A surface that runs from a flexible, proline-containing tail onto leucine-rich helices poses a mixed chemical problem: a binder has to cover its nonpolar side chains while leaving exposed backbone groups with hydrogen-bond partners. Such is the site on this helix-turn-helix protein from Bradyrhizobium. Every gain, loss and tie described here is a computed estimate, as is every structure, and none has been measured.

The target sequence: MRPRKPAYTLRLLARNVRERRLRKSWTQYDLADETGLRQALVSQVEAEKANPTLRSLHRIASALGVQVAELLLPQGTVLARGTKPAARGGGKKSTKKAGSPAKSRPR

The starting binder, a 70-residue minibinder: SREELKREYERALEDSRAWKRWQREERERRKAAALAAGDPAAVKEAEEEEDEDEVWQAIIDILERIIRRL

Co-folded model of the target and the binder:
Amino acid sequence: MRPRKPAYTLRLLARNVRERRLRKSWTQYDLADETGLRQALVSQVEAEKANPTLRSLHRIASALGVQVAELLLPQGTVLARGTKPAARGGGKKSTKKAGSPAKSRPR
Amino acid sequence: SREELKREYERALEDSRAWKRWQREERERRKAAALAAGDPAAVKEAEEEEDEDEVWQAIIDILERIIRRL
Repeated sequence: MRPRKPAYTLRLLARNVRERRLRKSWTQYDLADETGLRQALVSQVEAEKANPTLRSLHRIASALGVQVAELLLPQGTVLARGTKPAARGGGKKSTKKAGSPAKSRPR
Repeated sequence: SREELKREYERALEDSRAWKRWQREERERRKAAALAAGDPAAVKEAEEEEDEDEVWQAIIDILERIIRRL
């Protein structure tokens, strides 16, 4: 069974990116330059044609001064405490740990 | 209204689950193709993207929590 394309969430992403970019008075080229992404990718995101990677979404969110979740949720979403997506599940249960505290060095 | 907002979050939840599945399937297809082509760098790249499932699950958990409060 083929999974349904996430058209609604892609539309939310496009709208959130466009609105926040325009609030900064940025062109799509300005956003691409700030994120290090290709302008074509930025254009495709705003046209609802891209399936961006998480890395691309993080770069866009960082450039716009928001969290990734804010780009993927309906406008006006009030994020509850502890709603920031964790980049890792460090001390939480994960599939397999080598039995060492995975305290990696900050980069 | 609040009921319309709840429906928007439910739709976002449904799509987020679909997006997570879609990206997982895409990653699995890329990994299978990379294995068939003998391209270990591409296999490793696909494996490194597995952390994306945790981010998507966190978004899904946020949406479920919001919907319960509405």

The binder's first helix lies along target Pro3 to Leu10 and also reaches Asn51, Pro74 and Thr77. Its second helix meets target Leu54, Leu72 and Leu73. Changes always refer to the binder, and each variant is built on and compared with the running best, initially this starting design.

What happens with R11N and D15Y in the first helix? Predicted binding is weaker. Binder Arg11 originally rests on target Tyr8, while Asp15 touches Pro6 and Tyr8 and hydrogen-bonds to the backbone of Tyr8 and Thr9. The variant cannot be placed reliably. A bulky tyrosine probably cannot reproduce the carboxylate's bonds, though either change could be responsible.

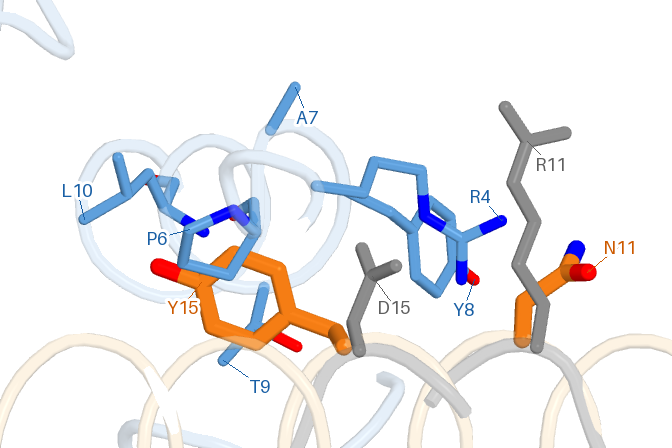
D15Y and R11N laid onto the earlier pose near target Pro6, Tyr8 and Thr9, with old side chains gray, new ones orange and target residues blue. Throughout, dashed lines are the polar contacts of just the one model drawn; a bond that most other predictions lack is treated as absent in the text.

How do R11V and W56L fare? Predicted affinity is about the same. Binder Val11 keeps the contact with target Tyr8, and in the second helix Leu56 meets target Leu54 where the tryptophan meets Leu72. Smaller nonpolar side chains seem adequate in this pairing.

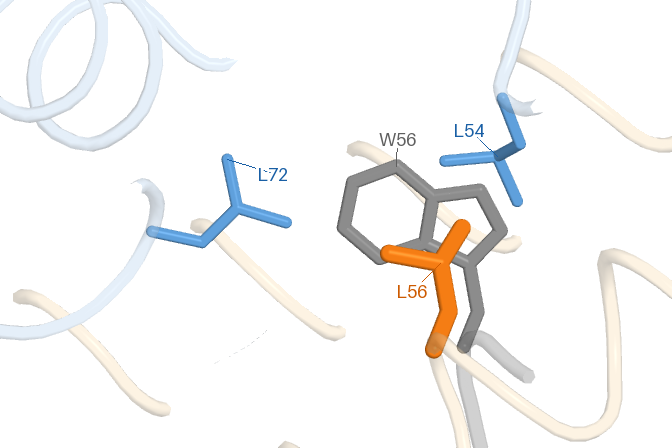
W56L beside target Leu54 and Leu72.

What about I62E and I66L, late in the second helix? The pair is computed to be neutral. The original isoleucines only graze target Leu79 and Thr77, respectively. Binder Glu62 finds no lasting partner, Leu66 settles against Leu79, and Ile59 gains target Val68. These positions probably lie at the interface's edge.

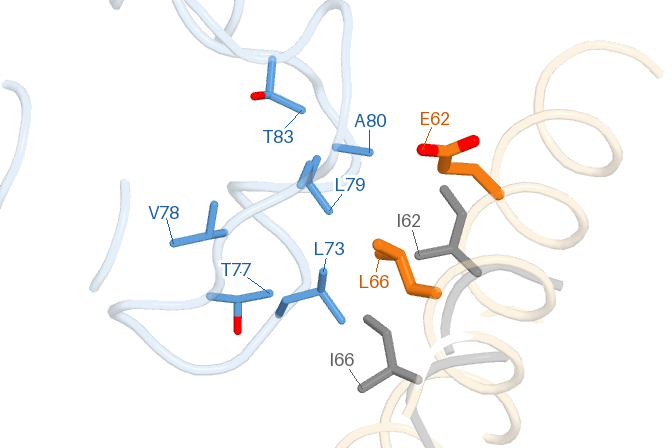
I66L and I62E near target Thr77 and Leu79.

What does A12V do? Predicted binding holds level. Binder Ala12 brushes target Tyr8, Thr9, Leu12 and Pro74, whereas valine sits against Tyr8. Binder Glu8 gains packing and a hydrogen bond with that tyrosine, and Glu52 bonds to the backbone of target Arg55, but Asp15 loses its packing on Tyr8. The gains and loss may offset each other.

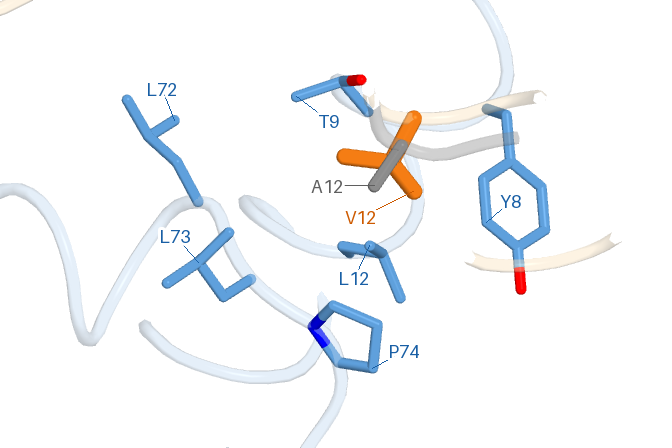
A12V among target Tyr8, Thr9, Leu12 and Pro74.

Where do A18G, Q23Y and I62L lead? This variant is less likely to bind, by the model, and its pose is uncertain. Binder Ala18 and Ile62 have only glancing contacts beforehand, but Gln23 hydrogen-bonds to target Asn51 and the backbone of Pro52. Losing that amide may hurt, as may glycine's tendency to loosen a helix; the effects cannot be separated.

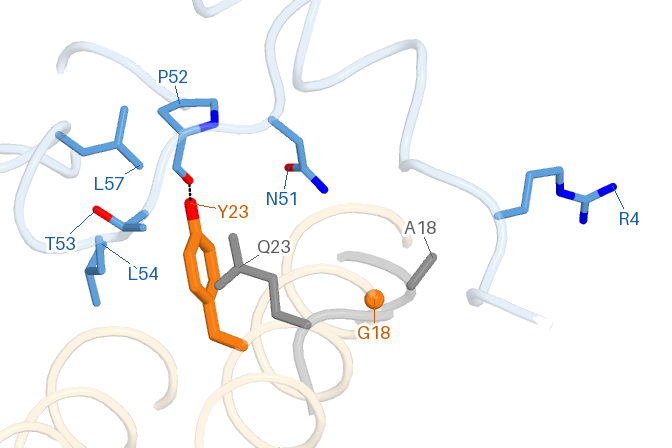
Q23Y and A18G with target Arg4, Asn51 and Pro52.

What follows from E45D in the second helix? Predicted affinity hardly moves. Binder Glu45 only skims target Arg55, so shortening it while keeping the charge plausibly costs little. The variant has no dependable pose, leaving the aspartate's contacts unknown.

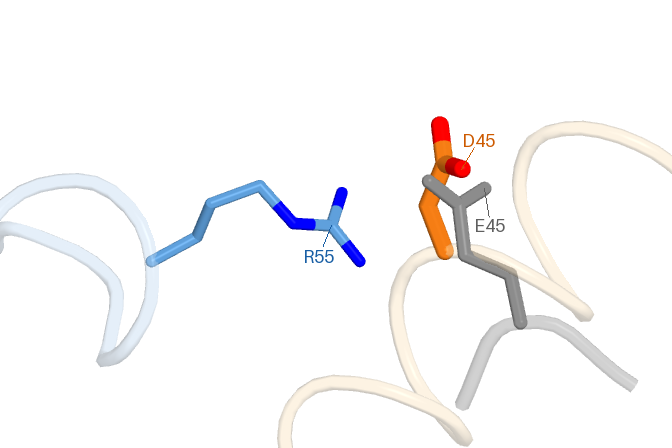
E45D near target Arg55.

And V55I? Predicted binding is essentially unchanged. Binder Val55 lies against target Leu54, and isoleucine offers similar branched, nonpolar chemistry with an extra carbon. The model is unsure of the pose, so whether that carbon reaches anything remains open.

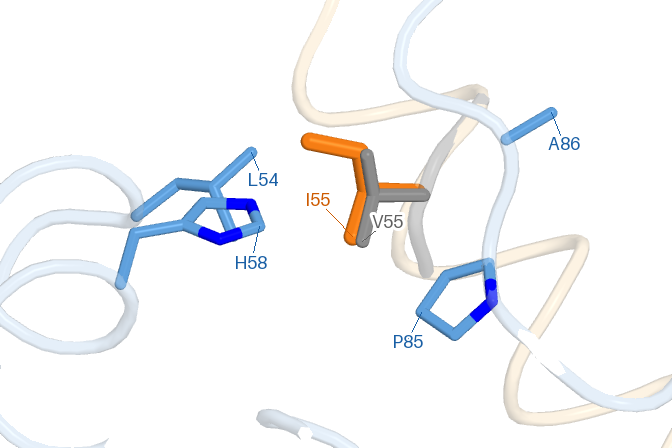
V55I laid onto the earlier pose near target Leu54 and His58.

What is the effect of W19M with E52D? Predicted affinity rises, and this variant becomes the running best. Binder Trp19 spans target Pro6, Thr9, Leu10, Pro52 and Leu72 and hydrogen-bonds to Asn51; methionine keeps only Pro6, Thr9 and Leu10. Binder Asp52 touches target Leu54 as the glutamate does.

Elsewhere, binder Ala18 gains target Pro6 and Trp22 bonds to the backbone of Pro3, although binder Arg11 approaches the like-charged target Arg11. A slimmer residue 19 may let the helix settle against the tail, but neither change is tested alone.

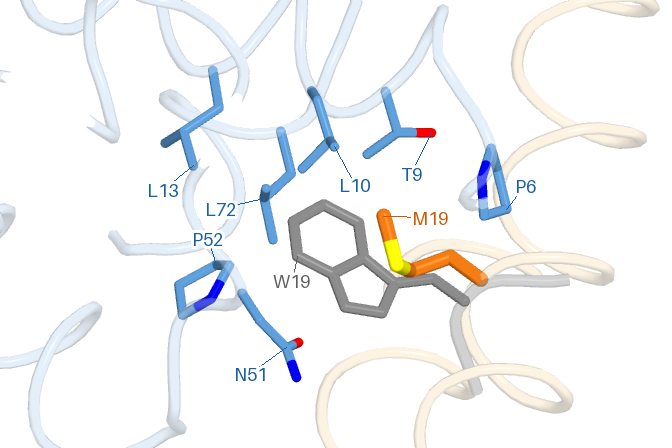
W19M among target Pro6, Thr9, Leu10, Asn51 and Leu72.

How does the design respond to Y9V and W22L? Predicted affinity falls sharply. Binder Tyr9 normally covers target Pro74 and Thr77 and hydrogen-bonds to Thr77, while Trp22 lies across Pro3, Lys5, Pro6 and Asn51. No reliable pose emerges without them. Flat aromatic rings stack well on prolines, which may explain the loss, though each change's share is unknown.

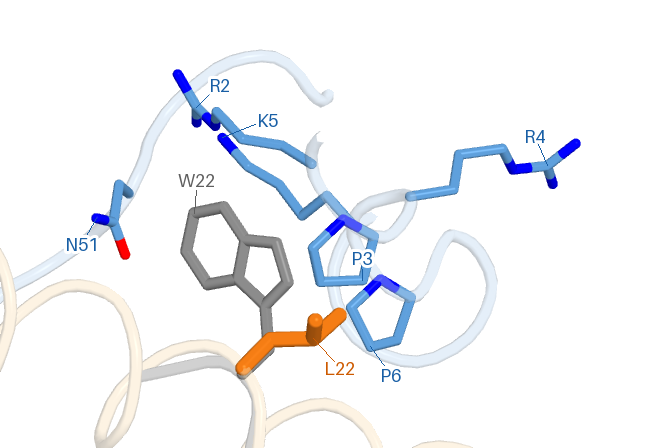
W22L laid onto the earlier pose by target Pro3, Lys5, Pro6 and Asn51.

What comes of E8W, W22V and E25F? The combination is computed to be strongly unfavorable, with no trustworthy placement. Binder Glu8 and Glu25 make only slight contact with target Tyr8 and Pro3, respectively. Trp22 has far more to lose, so its replacement by a small valine is the likeliest cause, and the new rings nearby do not rescue the variant.

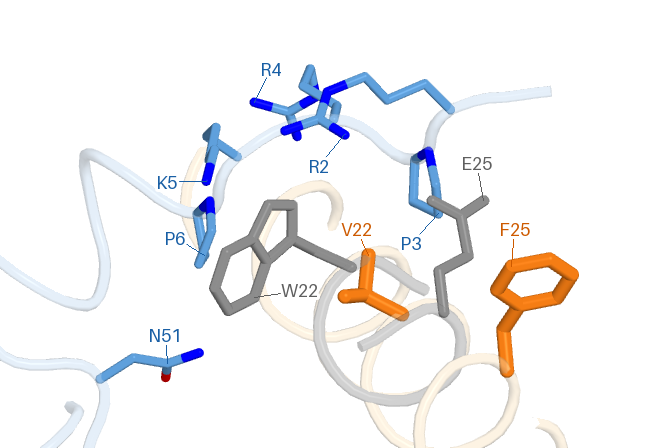
W22V and E25F near target Pro3, Lys5, Pro6 and Asn51.

What do E8R, A18V and M19L bring? Predicted binding is much stronger, and all three pass into the running best. Binder Arg8 only brushes target Tyr8 and Pro74. Val18 adds target Arg4 to the alanine's contact with Pro6, while Leu19 keeps Pro6 but gives up Thr9 and Leu10.

Binder Asp15 gains a hydrogen bond to the backbone of target Ala7 and loses one to Thr9. Trp56 gains target Leu57, and Trp22 loses its bond to Pro3. Snug nonpolar packing around Pro6 may drive the gain, but no single change can claim it.

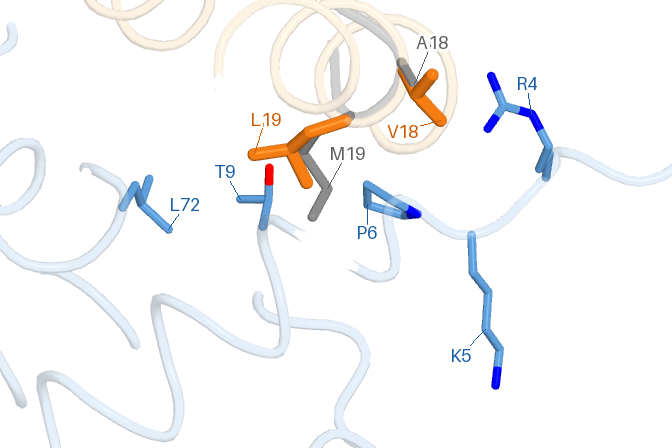
M19L and A18V near target Arg4, Pro6 and Thr9, with the old binder laid onto the new pose.

What results from W22Y and W56M? Predicted affinity is far lower. Binder Trp22 by now covers target Pro3, Lys5, Pro6, Leu10 and Asn51, but tyrosine retains only Asn51. Met56 keeps target Leu54 and drops Leu57 and Leu72. Binder Val18 and Glu25 also lose target Arg4 and Pro3, respectively. Since an earlier variant tolerates leucine at 56, suspicion falls on position 22, where a single ring may be too small.

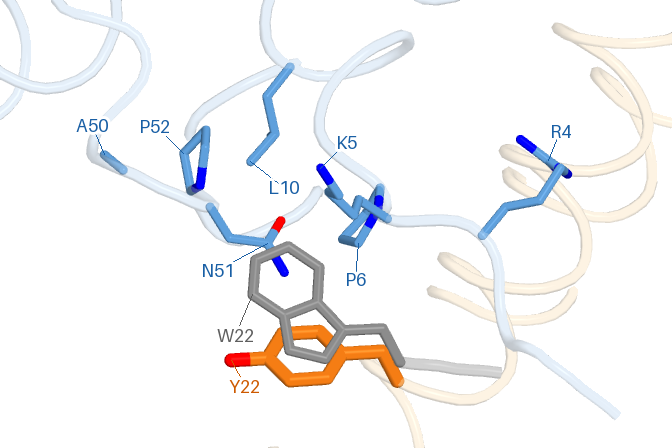
W22Y beside target Lys5, Pro6, Leu10 and Asn51.

How do D15L, S16H and E49D turn out? The variant is much less likely to bind, by the model, and has no settled pose. Binder Asp15 bonds to the backbone of target Ala7, Tyr8 and Thr9, which a leucine side chain cannot do. That is a plausible cause, but histidine also adds bulk where Ser16 grazes Thr9, and shortening Glu49 may disturb its salt bridge with target Arg55.

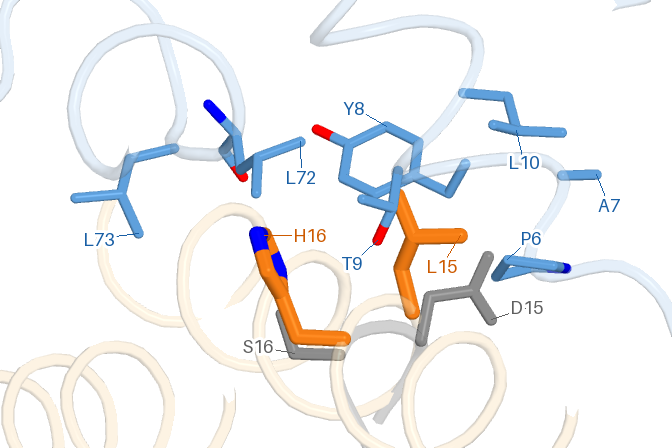
D15L and S16H laid onto the earlier pose along target Ala7, Tyr8 and Thr9.

What does I59L do in the second helix? It is computed to be favorable and joins the running best. Binder Ile59 rests on target Ala69, whereas leucine reaches Leu72 and Leu73 as well. The two are isomers, so shape is the likely reason: leucine branches farther from the backbone and appears to fill this nonpolar patch better.

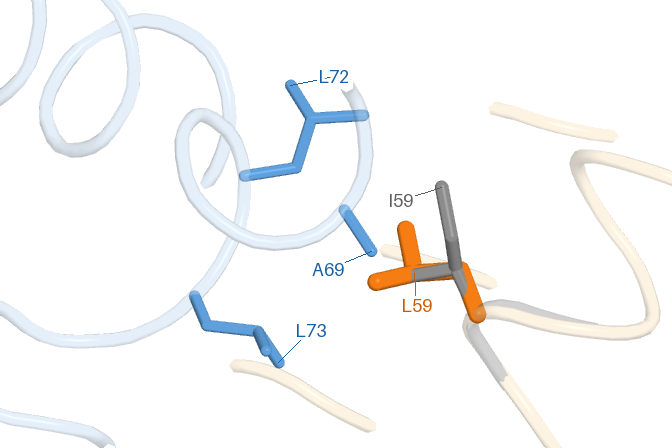
I59L against target Ala69, Leu72 and Leu73.

What happens under L19M and W22L? Predicted binding weakens greatly. Binder Met19 adds target Thr9 to the contact with Pro6, but Leu22 holds none of the tryptophan's partners. The binder shifts: Ala12 leaves target Pro74, and Asp15 gains packing on Thr9 while losing its packing on Tyr8 and its bond to Ala7. Methionine serves in an earlier running best, so the missing tryptophan is the likelier cause.

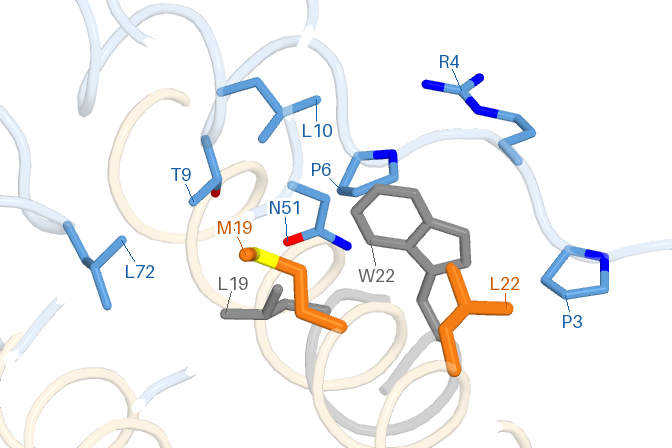
W22L and L19M near target Pro3, Pro6, Thr9 and Asn51.

And when W22L comes with R11E? Predicted affinity drops steeply. Binder Glu11 still lies on target Tyr8, while Leu22 only grazes Pro3 and Asn51. The pose shifts, with the same losses at binder Ala12 and Asp15, although Asp15 gains Thr9 packing and a salt bridge to target Arg4. The recurring pattern suggests that Trp22 keeps the first helix in register.

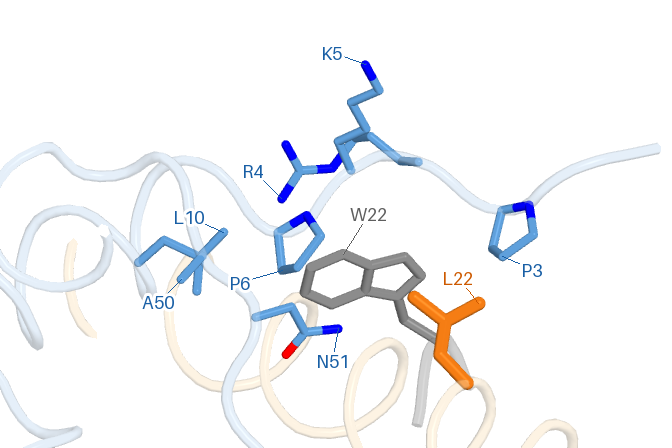
W22L near target Pro3, Pro6, Leu10 and Asn51.

What does Y9V do alone? Predicted binding is far weaker, and the model cannot place the variant with confidence. Valine lacks both the ring that covers target Pro74 and Thr77 and the hydroxyl that bonds to Thr77. The loss belongs to this change, though which feature matters more is unresolved.

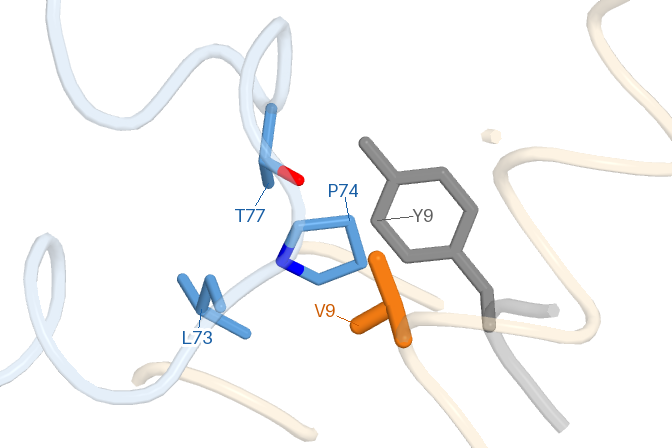
Y9V laid onto the earlier pose near target Pro74 and Thr77.

How does I62L fare alone? Predicted affinity stays about where it is. Binder Ile62 skims target Ala69, Leu73 and Leu79, and leucine rests more firmly on Leu79. That contact apparently adds little, and the change is not kept.

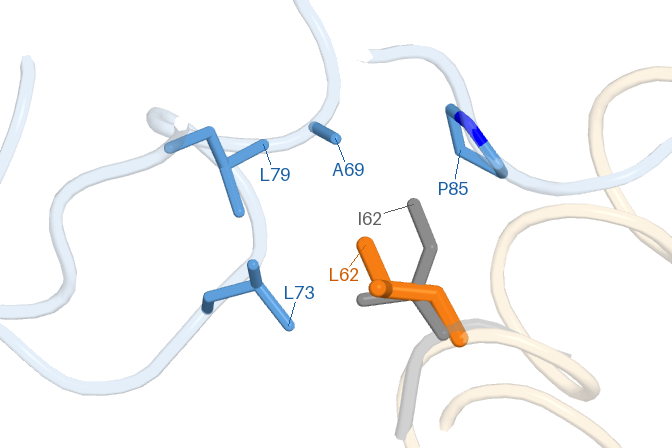
I62L near target Ala69, Leu73 and Leu79, with the old binder laid onto the new pose.

The best design overall carries E8R, A18V, W19L, E52D and I59L. It has much stronger predicted binding than the start and a confidently modelled interface.

Its sequence: SREELKRRYERALEDSRVLKRWQREERERRKAAALAAGDPAAVKEAEEEEDDDEVWQALIDILERIIRRL

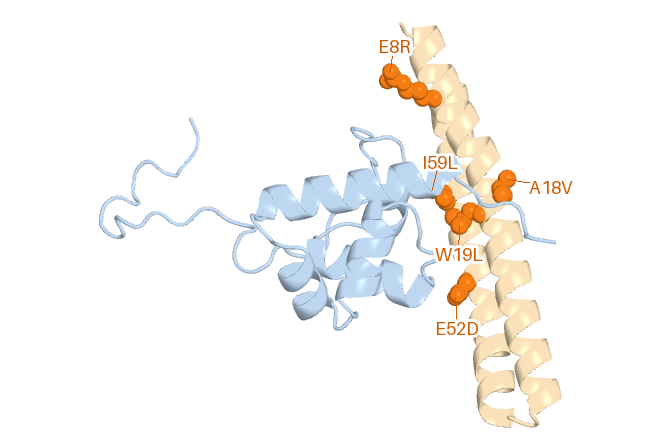
The final complex, with the target pale blue, the binder pale orange and side chains that differ from the start as orange spheres.

What, then, does this target want from a binder? In the first helix, the predictions favor tyrosine at 9 against target Pro74 and Thr77, tryptophan at 22 across the proline-containing tail, and aspartate at 15 to hydrogen-bond with the backbone of Ala7 to Thr9. They also favor compact nonpolar residues at 18 and 19 around target Pro6, with glutamine retained at 23 for Asn51 and Pro52. Only Tyr9 among these is tested in isolation.

In the second helix, they favor leucine at 59 against target Ala69, Leu72 and Leu73, supported by nonpolar residues at 55, 56 and 63. Binder positions 11, 12, 45, 62 and 66 appear more forgiving. The predictions argue against shrinking Tyr9 or Trp22, or trading the polar groups of Asp15 and Gln23 for larger, greasier side chains, and they show that added contacts alone need not improve a design.